Engineer: What is the target, and where is the site?

Analyst: It is a response regulatory domain-containing protein from Planctomycetota. The site spans helices, a strand and nearby loops, mixing hydrophobic side chains with polar and charged ones. All structures and binding effects here come from computation, not measurement.

Engineer: The target sequence is: MPSARILIVEDERQIVDTLRDLFEQNGYETEVALNKQVAVTILQERKMDLAIISTMVQEIPGVEILHEVRKIIPNIPIIVMSNQKSKRLELSFLKAGANIFVVKPLESIFILRTIENLLKACLTPSVTKKTRAYSKNKK

The starting 89-residue minibinder is: MSEEERRRRLRKYYEKVDRAKERAREEGDEDAGIYLSRGFFDAFANVDDPDEFIEYLKERAKEYLREELGMSEEEIDEFLDKYESELEE

Here is the predicted structure of the unmutated complex.
């Protein structure tokens, strides 16, 4: 199990506790942000390997948080989780840069498998400081 | 297949799909590129064997392109051939 660090941006405590426990029991480190300000602070202070973002966090649309995440870590895998099944909402988040859109409740085996494969595709042993440039610049 | 080879193939596919999505955006096919990427991530959620990834990805992408964008079978084939063949090289 890689020692990857997962950012959870969600303000529903029960969901946060469930995800944190699940991920830590499976060898991941977690950081939790209950609002946009905390999420930005964490991203500026700690390297995150994957982010899971709710579509709405304390009345802030999750797309705003996703934009901040992409600005700071352009190539981070991002999973968006939603209370509602909506094709329009899903497309809007995918266009904004989310890799996967899932509807709550999250099945444990599904989310763990998804995280593992995203990390293997995006965060390889050759992923180093130089491969995480903001602009995705080829330089 | 070894774990090292599996990781290499997953990384290769991710990079190719990400590049294809970005090209599609630049060429005016943004929604189609998004659904190609969605099909790729559906494969991550449902397929453990990298040898089955491409076929699964194509099947899921075709469904999205047909159902969500209303593309004809000819348009779908042209789109997929354009980006998929490029990635296979």
């Amino acid at each position: 199990m890689p020692s990857a660090r997962i950012l959870i941006v969600e303000d529903e405590r029960q969901i946060v506790d469930t995800l944190r426990d699940l991920f830590e029991q499976n060898g991941y480190e977690t950081e939790v942000a209950l609002n946009k300000q905390v999420a930005v602070t964490i991203l500026q202070e700690r390297k995150m390997d994957l982010a899971i973002i709710s579509t709405m966090v304390q009345e802030i649309p999750g797309v705003e948080i996703l934009h901040e995440v992409r600005k700071i870590i352009p190539n981070i895998p991002i999973i968006v989780m939603s209370n509602q099944k909506s094709k329009r909402l899903e497309l809007s988040f995918l266009k904004a840069g989310a890799n996967i859109f899932v509807v709550k409740p999250l099945e444990s085996i599904f989310i763990l498998r998804t995280i593992e494969n995203l990390l293997k595709a995006c965060l390889t042993p050759s992923v180093t400081k130089k491969t995480r440039a903001y602009s995705k610049n080829k330089k | 297949m070894s774990e090292e080879e599996r990781r290499r193939r997953l990384r290769k596919y991710y990079e190719k799909v990400d590049r294809a999505k970005e090209r599609a955006r630049e060429e005016g096919d943004e929604d189609a590129g998004i659904y190609l990427s969605r099909g790729f991530f559906d494969a991550f959620a449902n397929v453990d064997d990298p040898d089955e990834f491409i076929e699964y990805l194509k099947e899921r992408a075709k469904e999205y392109l047909r159902e969500e964008l209303g593309m004809s079978e000819e348009e779908i084939d042209e789109f997929l051939d354009k980006y998929e063949s490029e990635l296979e090289e």

What does the binder mutation pair Glu3Asp+Arg11Lys do?

Analyst: It is predicted to be tolerated, with no real change. Both helix 1 mutations preserve charge while shortening the side chain. Neither design has a reliable placement on the target, and the start remains the current lead.

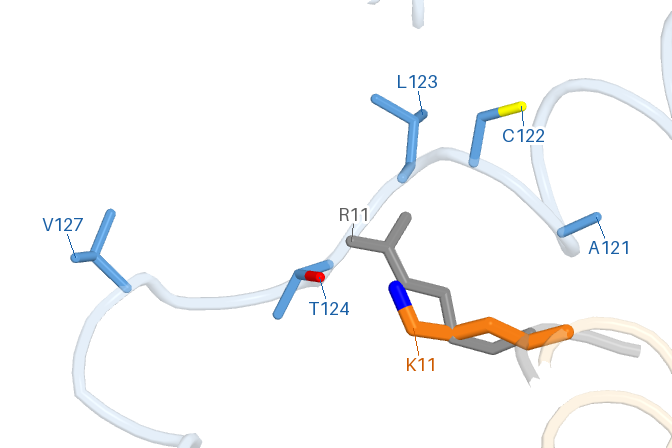
Arg11Lys near target Ala121 and Thr124, with the old side chain gray, the new one orange and target residues blue. These views use one predicted model apiece and draw its polar contacts as dashes; the text counts only contacts that most of the models share.

Engineer: And Ile34Arg+Phe44Tyr?

Analyst: That is predicted to be damaging. Helix 2 trades a hydrophobic side chain for a charged one and gains a ring hydroxyl. With both placements uncertain, contacts cannot explain it.

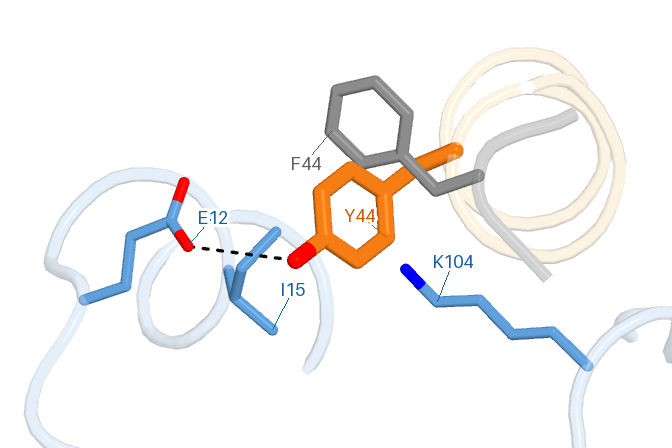
Phe44Tyr, superimposed, with target Glu12, Ile15 and Lys104.

Engineer: What about Tyr14Ile+Phe41Glu?

Analyst: This design is also predicted to be damaging. Helices 1 and 2 each lose an aromatic ring, perhaps leaving less surface to bury, though the binding geometry is still unresolved.

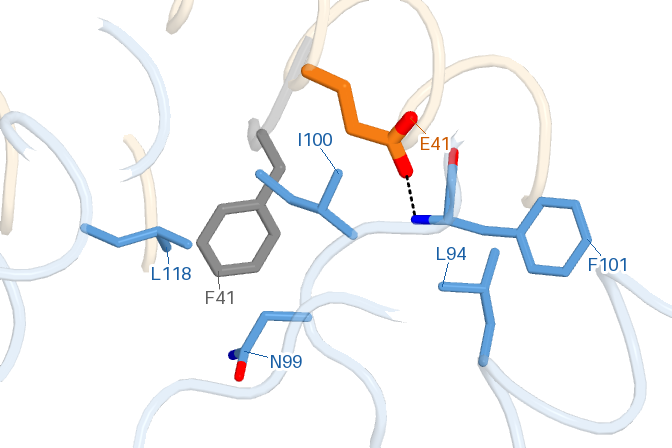
Phe41Glu with target Asn99, Ile100 and Leu118.

Engineer: Arg11Met+Glu68Lys?

Analyst: Damaging, by prediction, so the start stays. Helix 1 loses a positive charge and a charge on helix 3 reverses, but no dependable contacts show which matters.

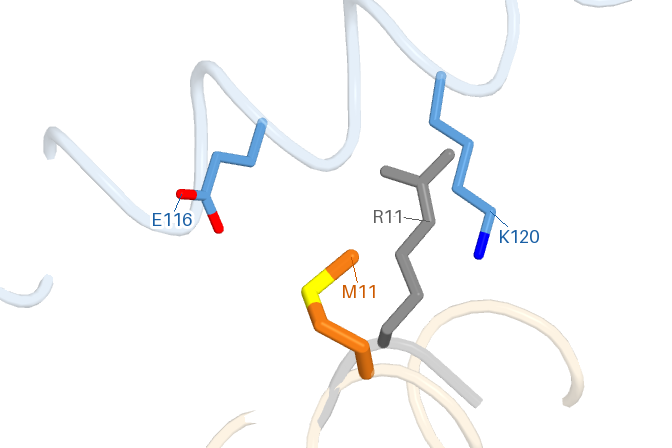
Arg11Met, superimposed, with target Glu116 and Lys120.

Engineer: How does Asp18Met+Asp31Gln fare?

Analyst: It is predicted to be advantageous and becomes the current lead. The binder now takes a defined position, with Gln31 on helix 2 grazing target Leu91 and Lys95. Met18 on helix 1 makes no lasting target contact. Both new residues suit helices better than aspartate, so a steadier fold may contribute.

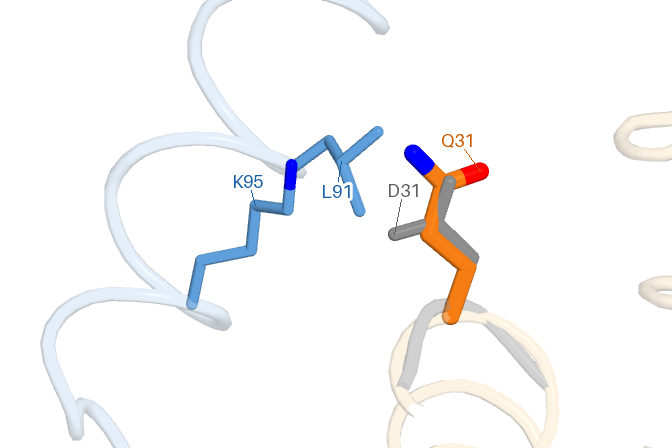
Asp31Gln with target Leu91 and Lys95.

Engineer: What about Ile34Tyr+Phe44Gln on that background?

Analyst: The pair is predicted to be damaging. In the current lead, Ile34 rests against target Leu91, Leu94 and Lys95. Binder Phe44 covers target Asn117, Leu118 and Ala121, and its backbone hydrogen-bonds to that asparagine. The variant has no clear placement, possibly because tyrosine crowds one patch or polar glutamine covers the other poorly.

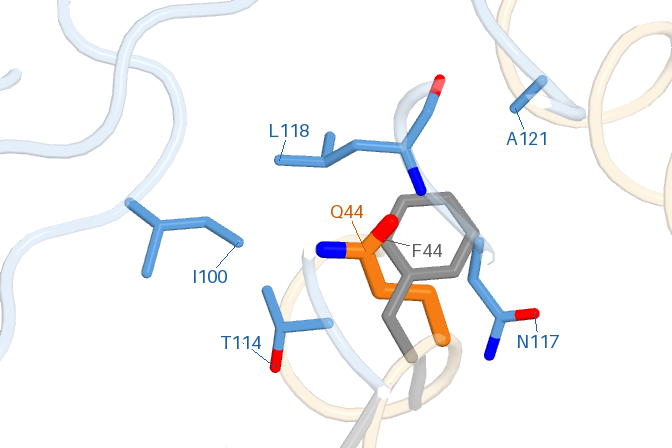
Phe44Gln, superimposed, with target Asn117, Leu118 and Ala121.

Engineer: And Arg11Met+Ala45Trp?

Analyst: That is predicted to be severely damaging. Binder Arg11 lies against target Thr124, and binder Ala45 against target Phe110. After mutation the docking becomes uncertain. Tryptophan may be too large where alanine's methyl group fits, though its effect is not isolated.

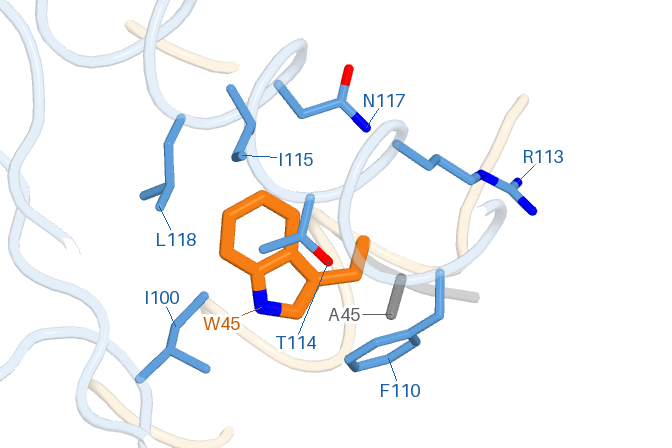
Ala45Trp, superimposed, with target Phe110, Arg113 and Thr114.

Engineer: Lys21Glu+Phe41Leu?

Analyst: It too is predicted to be strongly damaging. Binder Lys21 only brushes target Leu94, whereas binder Phe41 nestles against target Asn99, Ile100 and Leu118. The variant cannot be placed reliably. Leucine may fill that space less well than a ring, and the charge reversal could also contribute.

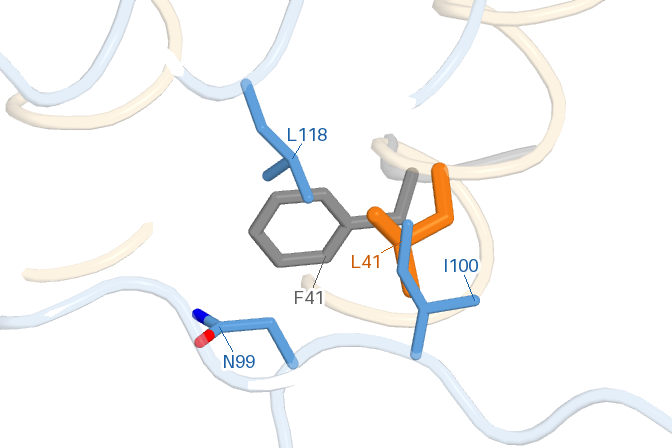
Phe41Leu, superimposed, with target Asn99, Ile100 and Leu118.

Engineer: And Phe41Tyr+Phe53Met?

Analyst: This design is predicted to be strongly advantageous and becomes the current lead. Binder Tyr41 keeps target Ile100 but exchanges Asn99 and Leu118 for Val102 and Thr114, a partly polar patch that may suit a hydroxyl-bearing ring. On helix 3, Met53 grazes target Asn117, where Phe53 has no stable target contact.

The surroundings shift too. Binder Leu10 reaches target Asn117, and binder Tyr14 hydrogen-bonds to target Asn99 and covers Leu118. Binder Ile34, Tyr35 and Phe44 give up packing with target Leu94, Leu91 and Ala121, respectively. Neither mutation can take sole credit.

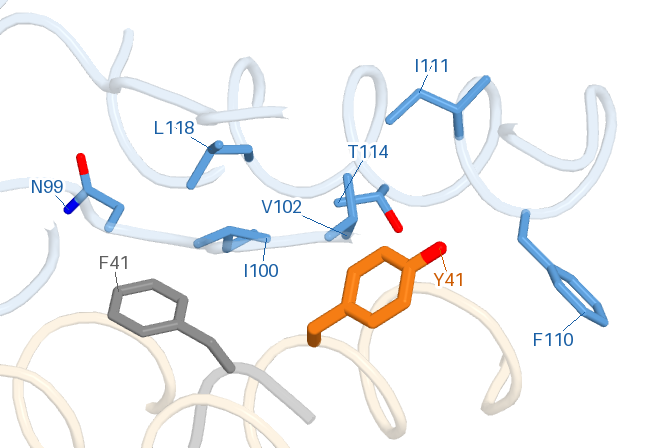
Phe41Tyr with target Ile100, Val102 and Thr114.

Engineer: How does Leu10Ala+Glu30Leu compare with that?

Analyst: It is predicted to be severely damaging. Binder Leu10 sits against target Asn117, Lys120 and Ala121, while binder Glu30 lies along target Leu91 and Lys95, forming a salt bridge with the lysine. Alanine lacks the reach and leucine the charge, which may explain why no clear binding mode remains.

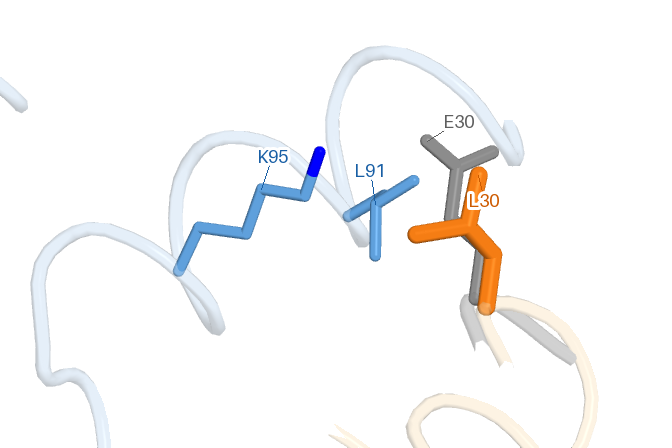
Glu30Leu with target Leu91 and Lys95.

Engineer: Glu15Arg+Glu84Phe?

Analyst: The predicted effect is damaging. These positions, on helices 1 and 4, make no persistent target contact before or after, so the contacts offer no explanation.

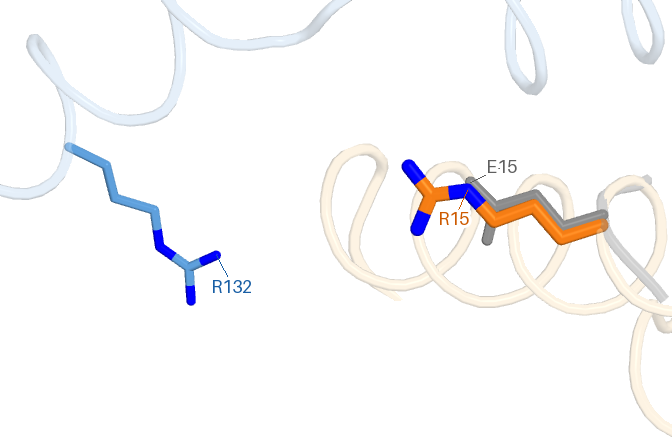
Glu15Arg with target Arg132.

Engineer: What about Arg7Lys+Ile34Tyr?

Analyst: Strongly damaging, the prediction says. Binder Arg7 leans on target Lys120, and binder Ile34 on target Lys87 and Leu91, but the variant's position is uncertain. Both designs containing Tyr34 fall behind, suggesting that a bulky ring fits poorly there, although each carries another mutation.

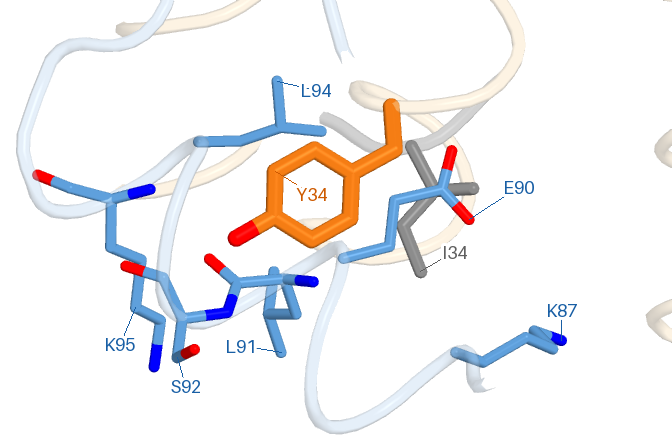
Ile34Tyr, superimposed, with target Lys87, Leu91 and Leu94.

Engineer: And Arg7Glu+Met53Phe?

Analyst: Together they are predicted to be severely damaging. Binder Glu7 still rests on target Lys120, while the restored Phe53 loses the light touch on target Asn117. Binder Arg6 loses its hydrogen bond to that asparagine. Target Lys87 parts from binder Gln31 and Ile34 and forms a salt bridge with binder Glu68. Since glutamate should suit a neighbouring lysine, an indirect role for Met53 in seating the helices is plausible, but unproven.

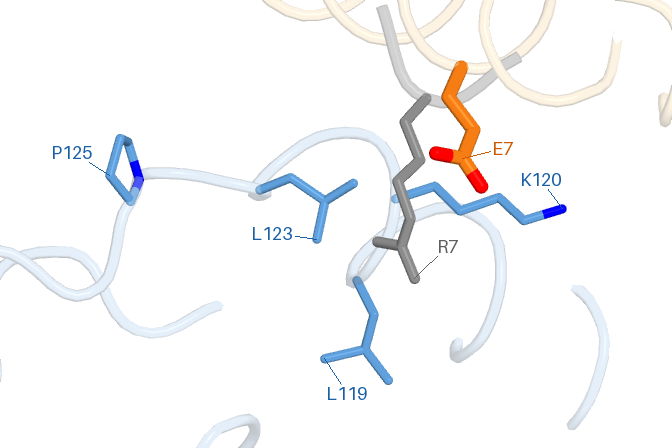
Arg7Glu with target Leu119, Lys120 and Leu123.

Engineer: Leu10Ala+Gln31Asp?

Analyst: This pair is predicted to be strongly damaging. In the current lead, Gln31 hydrogen-bonds to target Lys87, and Leu10 meets the target helix around Lys120. The variant has no trustworthy placement. Both Ala10 designs fare badly, which points toward lost packing, though aspartate may also weaken helix 2.

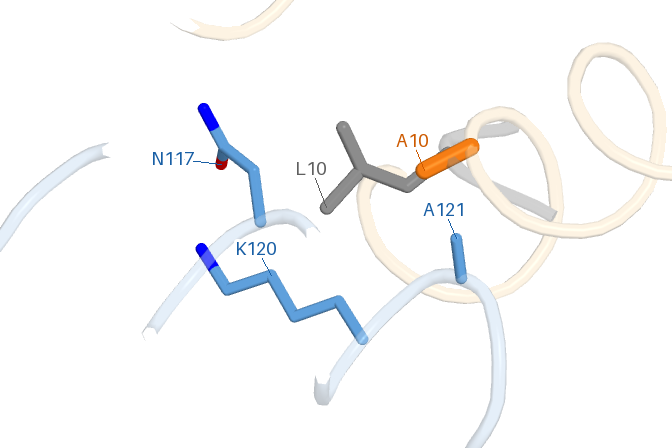
Leu10Ala with target Asn117, Lys120 and Ala121.

Engineer: How does Glu3Gln+Tyr41Gln fare?

Analyst: It is predicted to be damaging. At binder position 3, a salt bridge with target Lys120 becomes a hydrogen bond. Binder Gln41 keeps target Ile100 and hydrogen-bonds to the backbone of Phe101, but loses Val102 and Thr114. Binder Lys21 loses its hydrogen bond to the target Asn99 backbone, and binder Glu30 and Phe40 stop packing against target Lys95 and Leu118, respectively. The new hydrogen bonds apparently do not repay the lost packing and charge pairing.

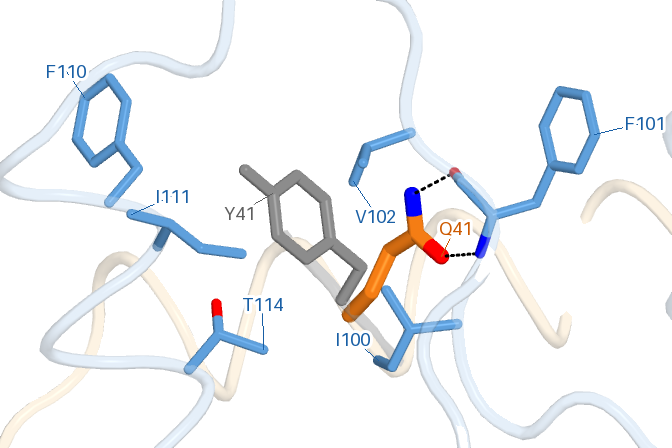
Tyr41Gln with target Ile100, Phe101, Val102 and Thr114.

Engineer: What about Tyr41Leu+Val47Asn?

Analyst: That is predicted to be severely damaging. Binder Leu41 retains target Ile100 and Thr114 but meets Phe110 instead of Val102. Binder loop residue 47 skims target Arg113 and Asn117 either way. Binder Gln31 loses its hydrogen bond to target Lys87, and binder Phe44 leaves target Thr114. Both Leu41 designs suggest that hydrophobicity cannot replace the ring's shape, though neither isolates that mutation.

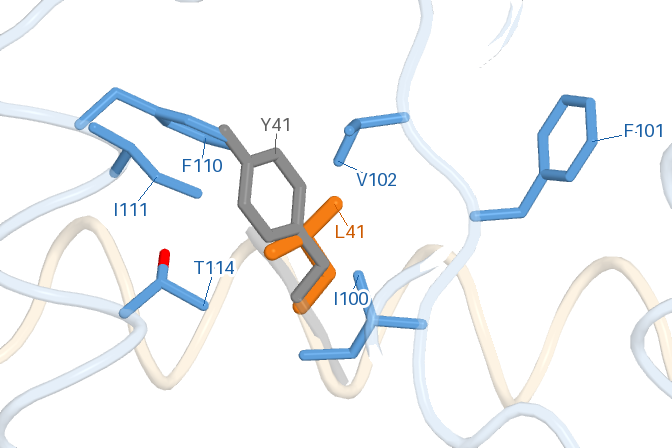
Tyr41Leu with target Ile100, Val102, Phe110 and Thr114.

Engineer: And Ile34Val+Ala45Gln?

Analyst: The combination is predicted to be damaging. The shorter binder Val34 keeps target Leu91 but loses Lys87. Binder Gln45 stays against target Phe110 and hydrogen-bonds to its backbone and to Thr114. Backbone hydrogen bonding to target Arg113 moves from binder position 45 to Phe44 and Val47, and Phe44 no longer meets target Thr114. Again, added polar bonds seem not to offset lost packing.

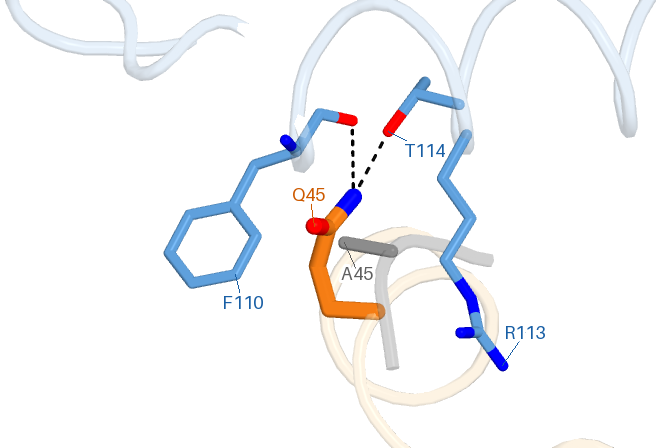
Ala45Gln with target Phe110, Arg113 and Thr114.

Engineer: Which design is best overall?

Analyst: The one carrying Asp18Met+Asp31Gln+Phe41Tyr+Phe53Met, which is predicted to be far better than the start and has a confidently modelled interface.

Its sequence is: MSEEERRRRLRKYYEKVMRAKERAREEGDEQAGIYLSRGFYDAFANVDDPDEMIEYLKERAKEYLREELGMSEEEIDEFLDKYESELEE

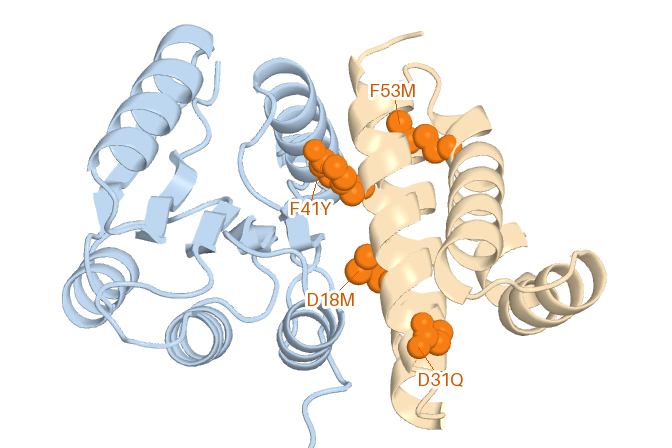
The final complex, with the target pale blue, the binder pale orange and side chains differing from the start as orange spheres.

Engineer: What does this target want from a binder?

Analyst: The predictions favor an aromatic centre. Binder Tyr41 covers target Ile100, Val102 and Thr114, while binder Tyr14, Phe40 and Phe44 gather around target Leu118. Beside these, they favor closely fitted aliphatic residues: binder Leu10 by target Ala121, binder Ile34 by target Leu91, and small binder Ala45 against target Phe110.

Around the rim they favor polar partners, with binder Glu3, Glu30, Arg38 and Asp48 pairing with target Lys120, Lys95, Glu90 and Arg113, respectively, and binder Gln31 bonding to target Lys87. Binder Met18 and Met53 belong to the favored combination despite little direct contact.

Because the mutations come in pairs, preferences at single positions remain inferences. With that caution, the predictions argue against removing the binder's rings at 41 or 44, shortening Leu10, resizing Ile34, enlarging Ala45, or neutralizing the acids that face the target's lysines.